A leucine on a loop of an AMP-binding enzyme from Bacillus offers a binder something greasy to hold amid a run of lysines. That enzyme, possibly just one domain of it, is our target, and the binder is a 118-residue nanobody. Every structure and binding effect here is a computed prediction, unmeasured and possibly mistaken.

Target: VKIRGFRIELGEIESRLEMHEDINETIVTVREDEESRPYICAYITANREISLDELKGFLGEKLPDYMIPAYFVKMDKLPLTKNGKVDRKALPEPDRSAGTEAQ

Starting nanobody: QVQLQESGGGLVQAGGSLRLSCAASGYTLSIVTMGWYRQAPGKEREFVAAITRGGSTAYADSVKGRFTISRDNAKNTVYLQMNSLKPEDTAVYYCAAMRGSLEDYAYWGQGTQVTVSS

Predicted complex (target, then binder):
Amino acid sequence: VKIRGFRIELGEIESRLEMHEDINETIVTVREDEESRPYICAYITANREISLDELKGFLGEKLPDYMIPAYFVKMDKLPLTKNGKVDRKALPEPDRSAGTEAQ
Amino acid sequence: QVQLQESGGGLVQAGGSLRLSCAASGYTLSIVTMGWYRQAPGKEREFVAAITRGGSTAYADSVKGRFTISRDNAKNTVYLQMNSLKPEDTAVYYCAAMRGSLEDYAYWGQGTQVTVSS
Repeated sequence: VKIRGFRIELGEIESRLEMHEDINETIVTVREDEESRPYICAYITANREISLDELKGFLGEKLPDYMIPAYFVKMDKLPLTKNGKVDRKALPEPDRSAGTEAQ
Repeated sequence: QVQLQESGGGLVQAGGSLRLSCAASGYTLSIVTMGWYRQAPGKEREFVAAITRGGSTAYADSVKGRFTISRDNAKNTVYLQMNSLKPEDTAVYYCAAMRGSLEDYAYWGQGTQVTVSS
């Protein structure tokens, strides 16, 4: 995926997040804002609440700033289709007003 | 790089039970979904069951109520408990796995034969 001229591998972001001991599952996607500008959104399930500052700091230790997701959405479970695949259409939109997960 | 190894296949009489196992090794931290597919001779491979790391499950209609998928995250192993087996369940059963960044299963085992005799 290209964002502001950078080639970004979403799997690399997912792999870094999954190294966090309290994160169980991740899916990292690209969404578009109302002006069709792309942004990175991370969906996570975790064993405890993890603050936005902790998530961004953890990623920033290994990843350049342009790879850090703009938004994180915490979920109880990842949704599955009837064919056993992750149902990406069921993933909620983030709350873009604060850079925090939608509540 | 993820390797999947199935075990537990074999010959069983109709009405019997069998438990399949699939152990994942290699870089397994990013595996979100693991599941089972099966393929009988001359037929297309079909979905059987899947489970996420967080415990969400899905089953094909043909196996609901008879098969149960479960997962041991500490061992990176999934199990398929197959009860009330029928001759129509005869197939090679394949373990499959998918990373979060992918839209389909990318890793496959070599398969284990399940044969259900009448």

Numbering runs sequentially along each chain, without an antibody scheme. The leucine is target L80, and the nanobody's CDR2 loop rests on it. CDR1 meets the target helix carrying S15 and E18, while CDR3 reaches E14, K85, V86 and R88.

Each mutant is built on the baseline, the best design so far, and compared with it. Mutated residues always belong to the nanobody, and the partners they touch to the target.

## A58->I and L102->I

A58 in CDR2 rests on target L80, and the backbone of L102 in CDR3 hydrogen-bonds to R88. What does isoleucine do at both sites?

Prediction: The modelled interface is about as good as before. I58 adds contact with K82, but I102 only grazes R88 and nanobody S56 lets go of L78 and L80. Gains and losses may cancel, and the baseline stands.

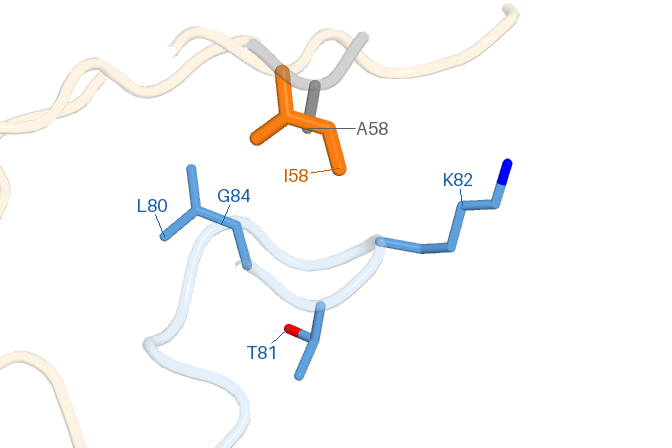
A58->I near target L80 and K82, with the old side chain gray, the new one orange and target residues blue. Each close-up shows one of several predicted models, with close polar atoms joined by dashes; the text goes by what most predictions agree on, which may be fewer bonds.

## L29->R

L29 in CDR1 only brushes target E18. How does arginine fare beside this glutamate?

Prediction: The mutation is expected to enhance affinity. R29 packs against E18, although nanobody L102 loses its hydrogen bond to R88. A long, positive side chain plausibly suits this acidic spot, even without a salt bridge. R29 enters the baseline.

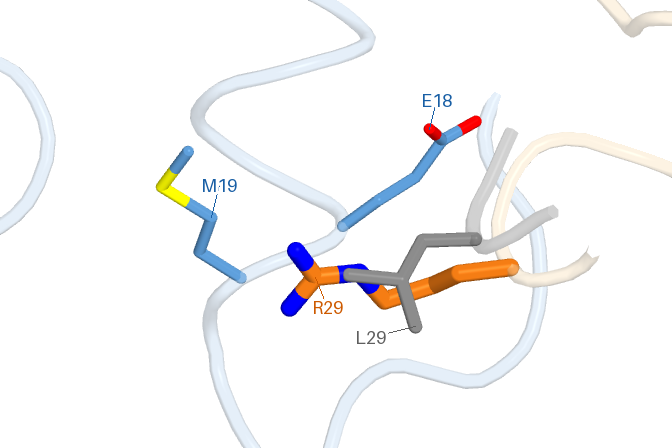
L29->R beside target E18 and M19.

## L102->I and D104->Y

In CDR3, L102 now just grazes target R88, while D104 forms a salt bridge with K85. What happens when that charge gives way to a ring?

Prediction: Expected affinity hardly moves, so neither mutation stays. I102 remains marginal, Y104 finds no steady partner, and nanobody M98 slips off V86. The salt bridge appears dispensable, perhaps because water competes well for surface charges.

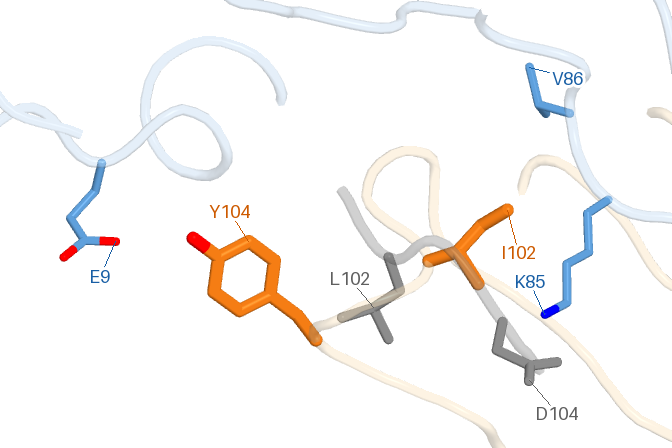
L102->I and D104->Y with target E9, K85 and V86.

## M98->T and D104->S

M98 in CDR3 lies against target K85 and V86, and D104 pairs with K85. How do two small polar replacements compare?

Prediction: The modelled interaction holds level, leaving the baseline unchanged. T98 has no lasting contact and S104 barely reaches K85. New bonds elsewhere, including a salt bridge from nanobody R99 to target E18, may compensate.

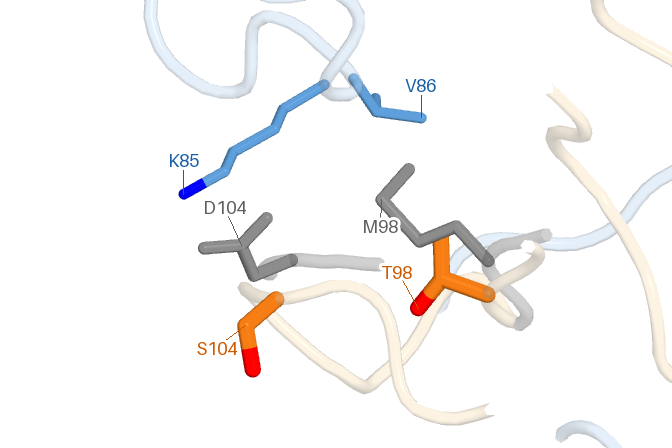
M98->T and D104->S near target K85 and V86.

## G100->A

The backbone of G100 in CDR3 hydrogen-bonds to target R88. What difference does a methyl group make?

Prediction: Alanine is expected to reduce affinity, so glycine stays. The hydrogen bond survives, and the contacts do not explain the loss. The loop may need a backbone shape that glycine adopts more easily.

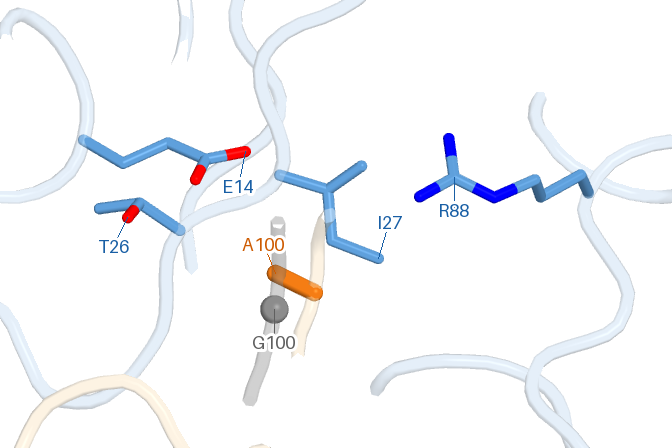
G100->A with target E14, T26, I27 and R88.

## T57->E and S101->L

T57 in CDR2 skims target L80, and S101 in CDR3 bonds to E14 through its backbone. What follows from adding an acid and a leucine?

Prediction: The modelled interface deteriorates sharply, and both are dropped. E57 still only skims L80. L101 trades E14 for T26, I27, L78 and V86, while nanobody R29, A50 and R53 lose packing. Fitting the leucine may displace the binder, though either mutation could be responsible.

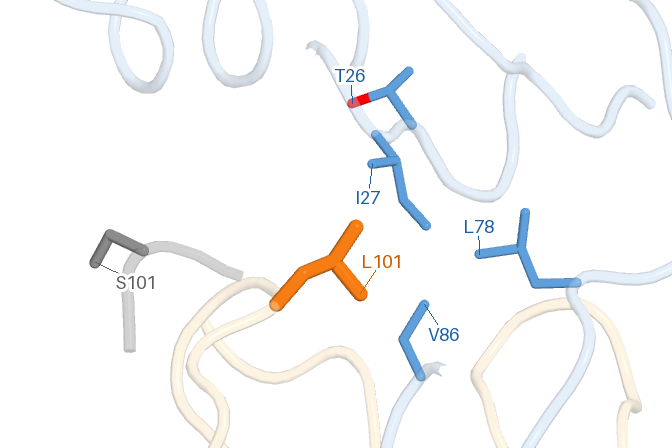
S101->L among target T26, I27, L78 and V86, with the old binder laid onto the new pose.

## G54->S and D104->M

G54 in CDR2 makes a backbone hydrogen bond to target E25, and D104 pairs with K85. How do serine and methionine perform?

Prediction: Modelled binding is much the same, and the baseline stays. S54 keeps the backbone bond, adds a side-chain bond to E25 and touches K77, while M104 has no steady partner. Position 54 seems to have room for a side chain.

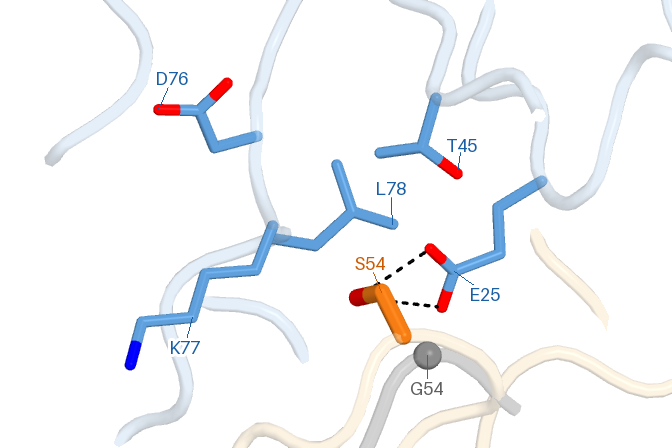
G54->S near target E25, D76 and K77.

## L102->Y and E103->V

L102 grazes target R88, and its CDR3 neighbor E103 packs against it. What comes of a ring followed by a short hydrophobic residue?

Prediction: No clear change in affinity is expected, and neither is kept. Y102 bonds to R88 through its backbone, which needs no ring, while V103 barely reaches K85 and R88. Neither side chain appears to find much to hold.

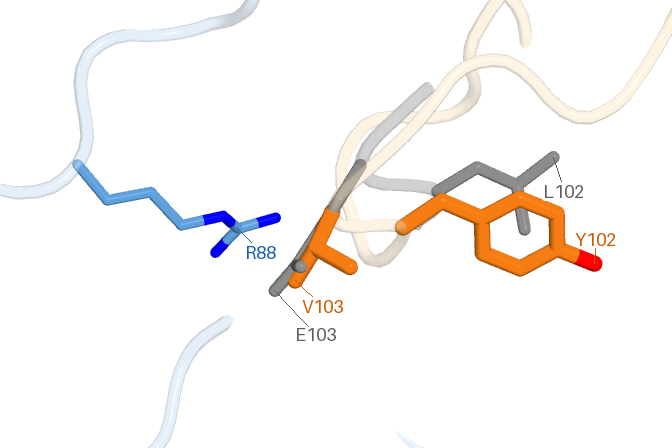
L102->Y and E103->V beside target R88.

## T52->R and S101->N

T52 in CDR2 sits against target L80, and the S101 backbone bonds to E14. What do larger polar residues do here?

Prediction: The modelled interaction gets far weaker, and the pair is discarded. The binder has no reliable placement, so new contacts cannot be read. Crowding at either position is possible.

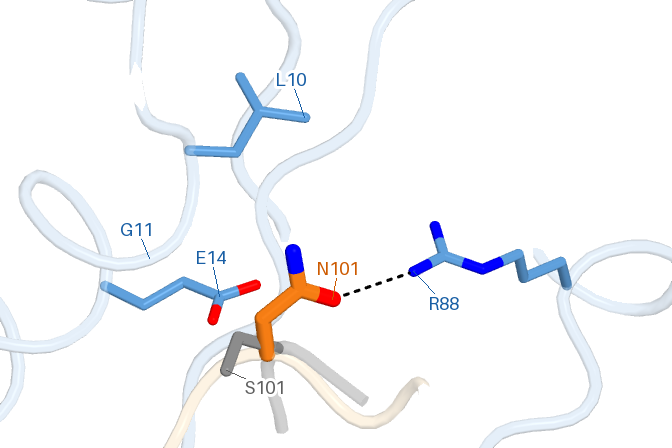
S101->N near target L10, G11, E14 and R88.

## S56->I

S56 in CDR2 hydrogen-bonds to the backbone of target L78 and touches L80. How does hydrophobic bulk compare with a hydroxyl?

Prediction: The two are expected to bind about equally, so serine remains. I56 gives up the hydrogen bond and leans on K77 and L80, apparently an even trade.

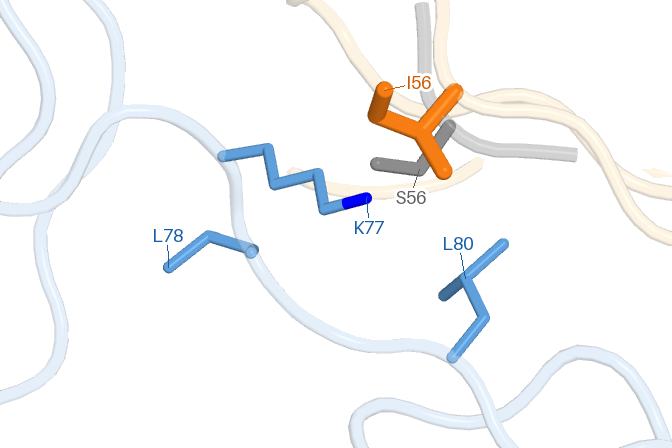
S56->I beside target K77, L78 and L80.

## S56->N and S101->G

S56 touches target L78 and L80, while S101 bonds to E14. What if one serine grows and the other shrinks?

Prediction: The modelled interface neither improves nor deteriorates appreciably, and the baseline holds. N56 keeps the L78 bond and packs on K77 instead of L80. G101 barely meets E14 and I27, and nanobody G100 loses its bond to R88. These CDR3 backbone bonds look expendable here.

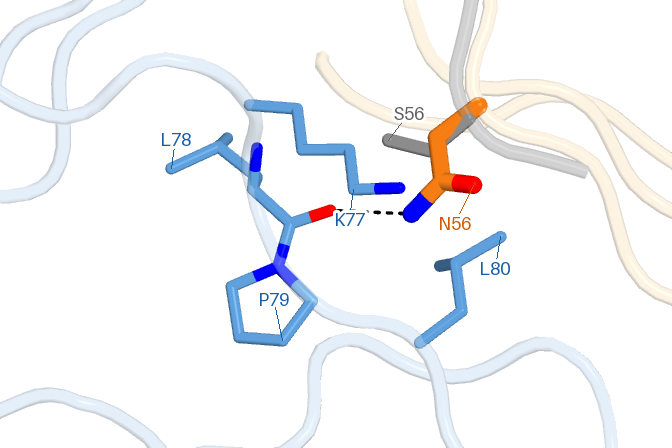
S56->N with target K77, L78, P79 and L80.

## M98->F and D104->G

M98 covers target K85 and V86, and D104 pairs with K85. How does CDR3 respond to a rigid ring and a flexible glycine?

Prediction: The pair is expected to reduce affinity greatly and is set aside. No dependable pose emerges. Since earlier mutants tolerate losing the salt bridge, crowding by F98 or a loop loosened by G104 seems a likelier cause.

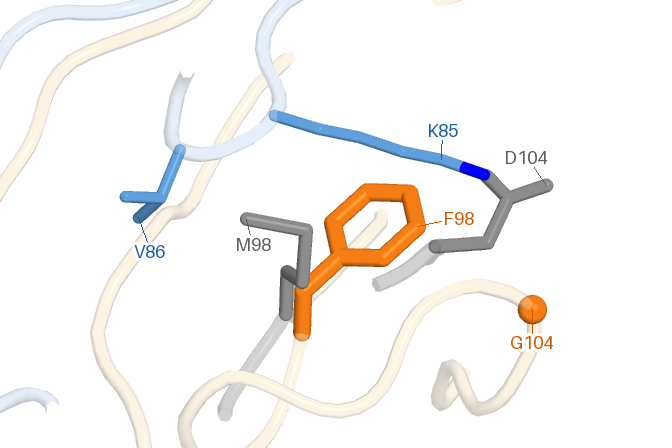
M98->F and D104->G near target K85 and V86.

## R29->Y

R29 packs against target E18. What does tyrosine make of the same spot?

Prediction: Modelled affinity is essentially unchanged, so arginine stays. Y29 lies on S15 and M19 instead, while nanobody S30 and R53 engage E18. Positive charge is apparently not the only way to meet this helix.

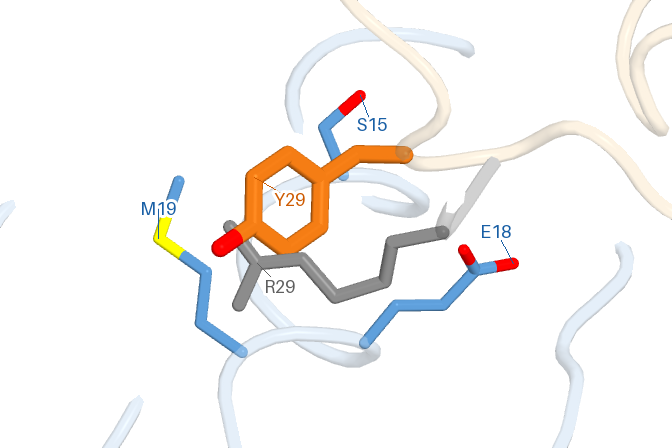
R29->Y beside target S15, E18 and M19.

## T52->R

T52 rests on target L80. What does arginine do here without a second mutation?

Prediction: The modelled interaction gets much weaker, with no trustworthy pose, and threonine stays. A long, charged side chain probably fits poorly against the leucine. This mutation alone could account for the earlier loss with S101->N, leaving asparagine's own effect unknown.

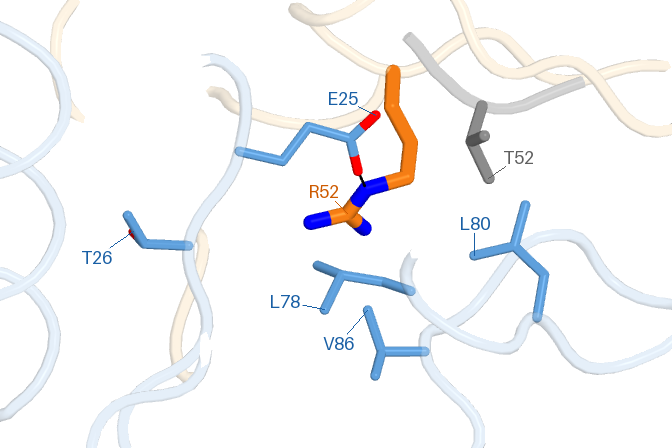
T52->R among target E25, T26, L78, L80 and V86.

## G54->D and D104->R

The G54 backbone bonds to target E25, and D104 pairs with K85. What happens when one gains a charge and the other reverses its own?

Prediction: The modelled interface deteriorates severely, and neither is retained. Without a reliable pose, the cause is conjecture: D54 could repel target E25 and D76, and R104 could repel K85.

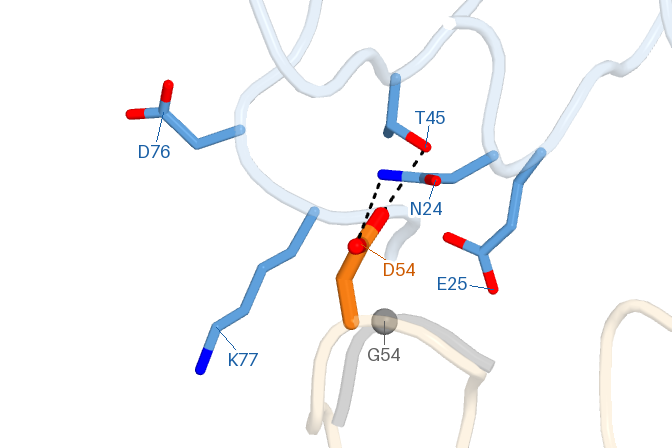
G54->D near target N24, E25, D76 and K77.

## T33->V and M98->Q

T33 in CDR1 lightly touches target L80, G84 and V86, while M98 packs on K85 and V86. What if the first becomes greasier and the second more polar?

Prediction: The modelled interaction gets stronger, and both join the baseline. V33 settles against L80, while Q98 only brushes G84, K85 and V86. Swapping a hydroxyl for a methyl plausibly suits the leucine, but neither mutation is tested alone.

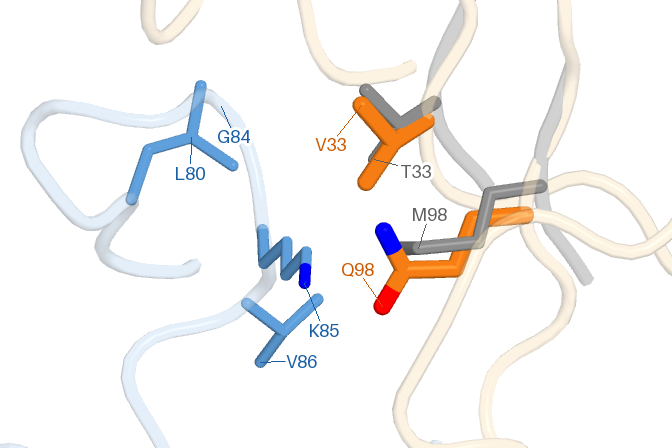
T33->V and M98->Q with target L80, G84, K85 and V86.

## L102->I and E103->W

In this baseline, the L102 backbone again bonds to target R88, and E103 packs against that arginine. How do isoleucine and tryptophan fare together?

Prediction: They are expected to enhance affinity, and both carry forward. W103 spreads across I27, T29, V86, R88 and L91. I102 has no steady contact, and nanobody S56 and G100 lose hydrogen bonds. The broad ring probably covers a largely hydrophobic patch that the earlier valine could not reach, although its effect is not isolated.

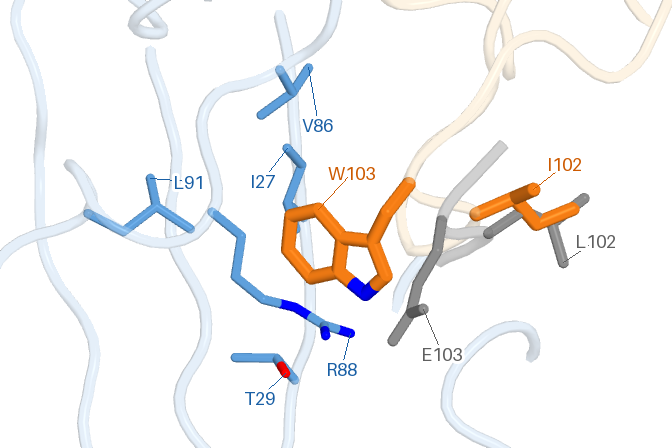
L102->I and E103->W with target I27, T29, V86, R88 and L91.

## R53->Y and G54->R

Both CDR2 residues bond to target E25 through their backbones, and R53 also packs on it. What if arginine moves along one place and tyrosine fills in?

Prediction: The modelled interface improves, making this the baseline. Y53 keeps the backbone bond and lies on N24 and E25. R54 forms a salt bridge with D76, hydrogen-bonds to N24 and the backbones of A46 and D76, and packs on N24, E25, T45 and K77. Its reach and charge seem well matched to this acidic corner, though Y53 may share the credit.

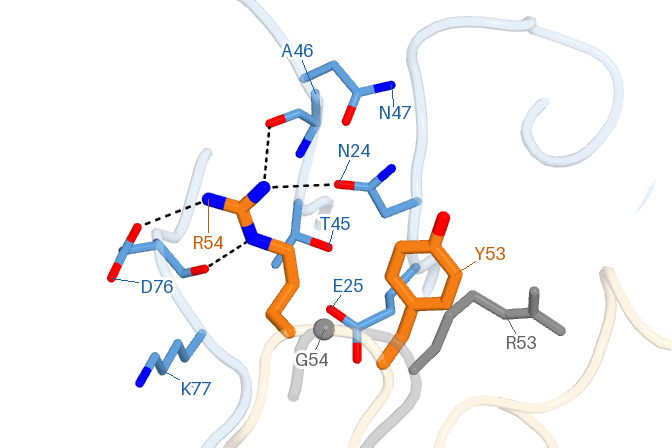
R53->Y and G54->R with target N24, E25, T45, A46, D76 and K77.

## S101->G and I102->R

S101 now hydrogen-bonds to target E14 and the V28 backbone, while I102 has no steady partner. What do glycine and arginine change?

Prediction: Expected affinity stays about level, and so does the baseline sequence. G101 retains only the backbone bond to E14, and R102 finds no lasting contact. The serine hydroxyl seems to add little.

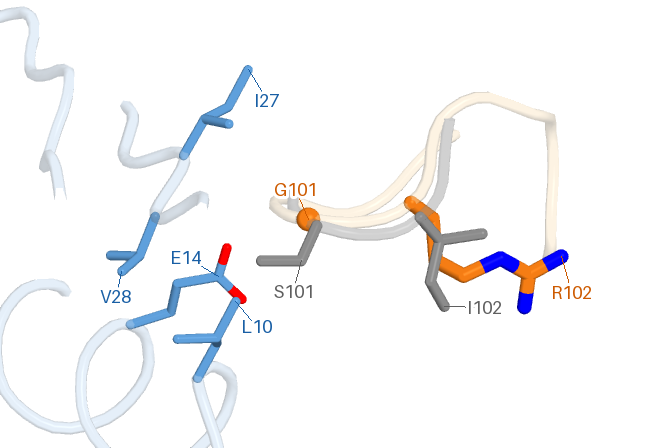
S101->G and I102->R near target L10, E14, I27 and V28.

## What the target wants

The best design carries L29->R, T33->V, R53->Y, G54->R, M98->Q, L102->I and E103->W. Its interface is modelled with confidence, and its predicted binding is far stronger than the starting nanobody's.

Final nanobody: QVQLQESGGGLVQAGGSLRLSCAASGYTRSIVVMGWYRQAPGKEREFVAAITYRGSTAYADSVKGRFTISRDNAKNTVYLQMNSLKPEDTAVYYCAAQRGSIWDYAYWGQGTQVTVSS

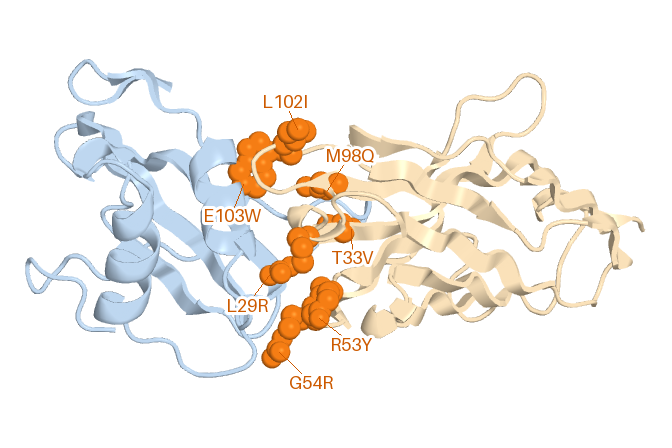
The final complex, with the target pale blue, the binder pale orange and side chains that differ from the start as orange spheres.

The predictions favor compact, uncharged residues around target L80, here nanobody V33, T52 and A58. Nanobody F47, A50 and Y105 cover the neighboring loop around G84, though they are never varied. A broad aromatic at binder position 103 suits the patch of target I27, V86 and L91. Arginine at 54, alongside tyrosine at 53, suits the corner around target E25 and D76, and arginine or tyrosine at 29 suits the helix bearing E18. Of the retained mutations, only L29->R is shown to help by itself.

Binder positions 56 and 102 are permissive, and the salt bridge from 104 appears optional. The predictions argue most directly against arginine at 52 and alanine at 100. Evidence from paired mutations also counsels caution with aspartate at 54, glutamate at 57, phenylalanine at 98, leucine at 101, and glycine or arginine at 104.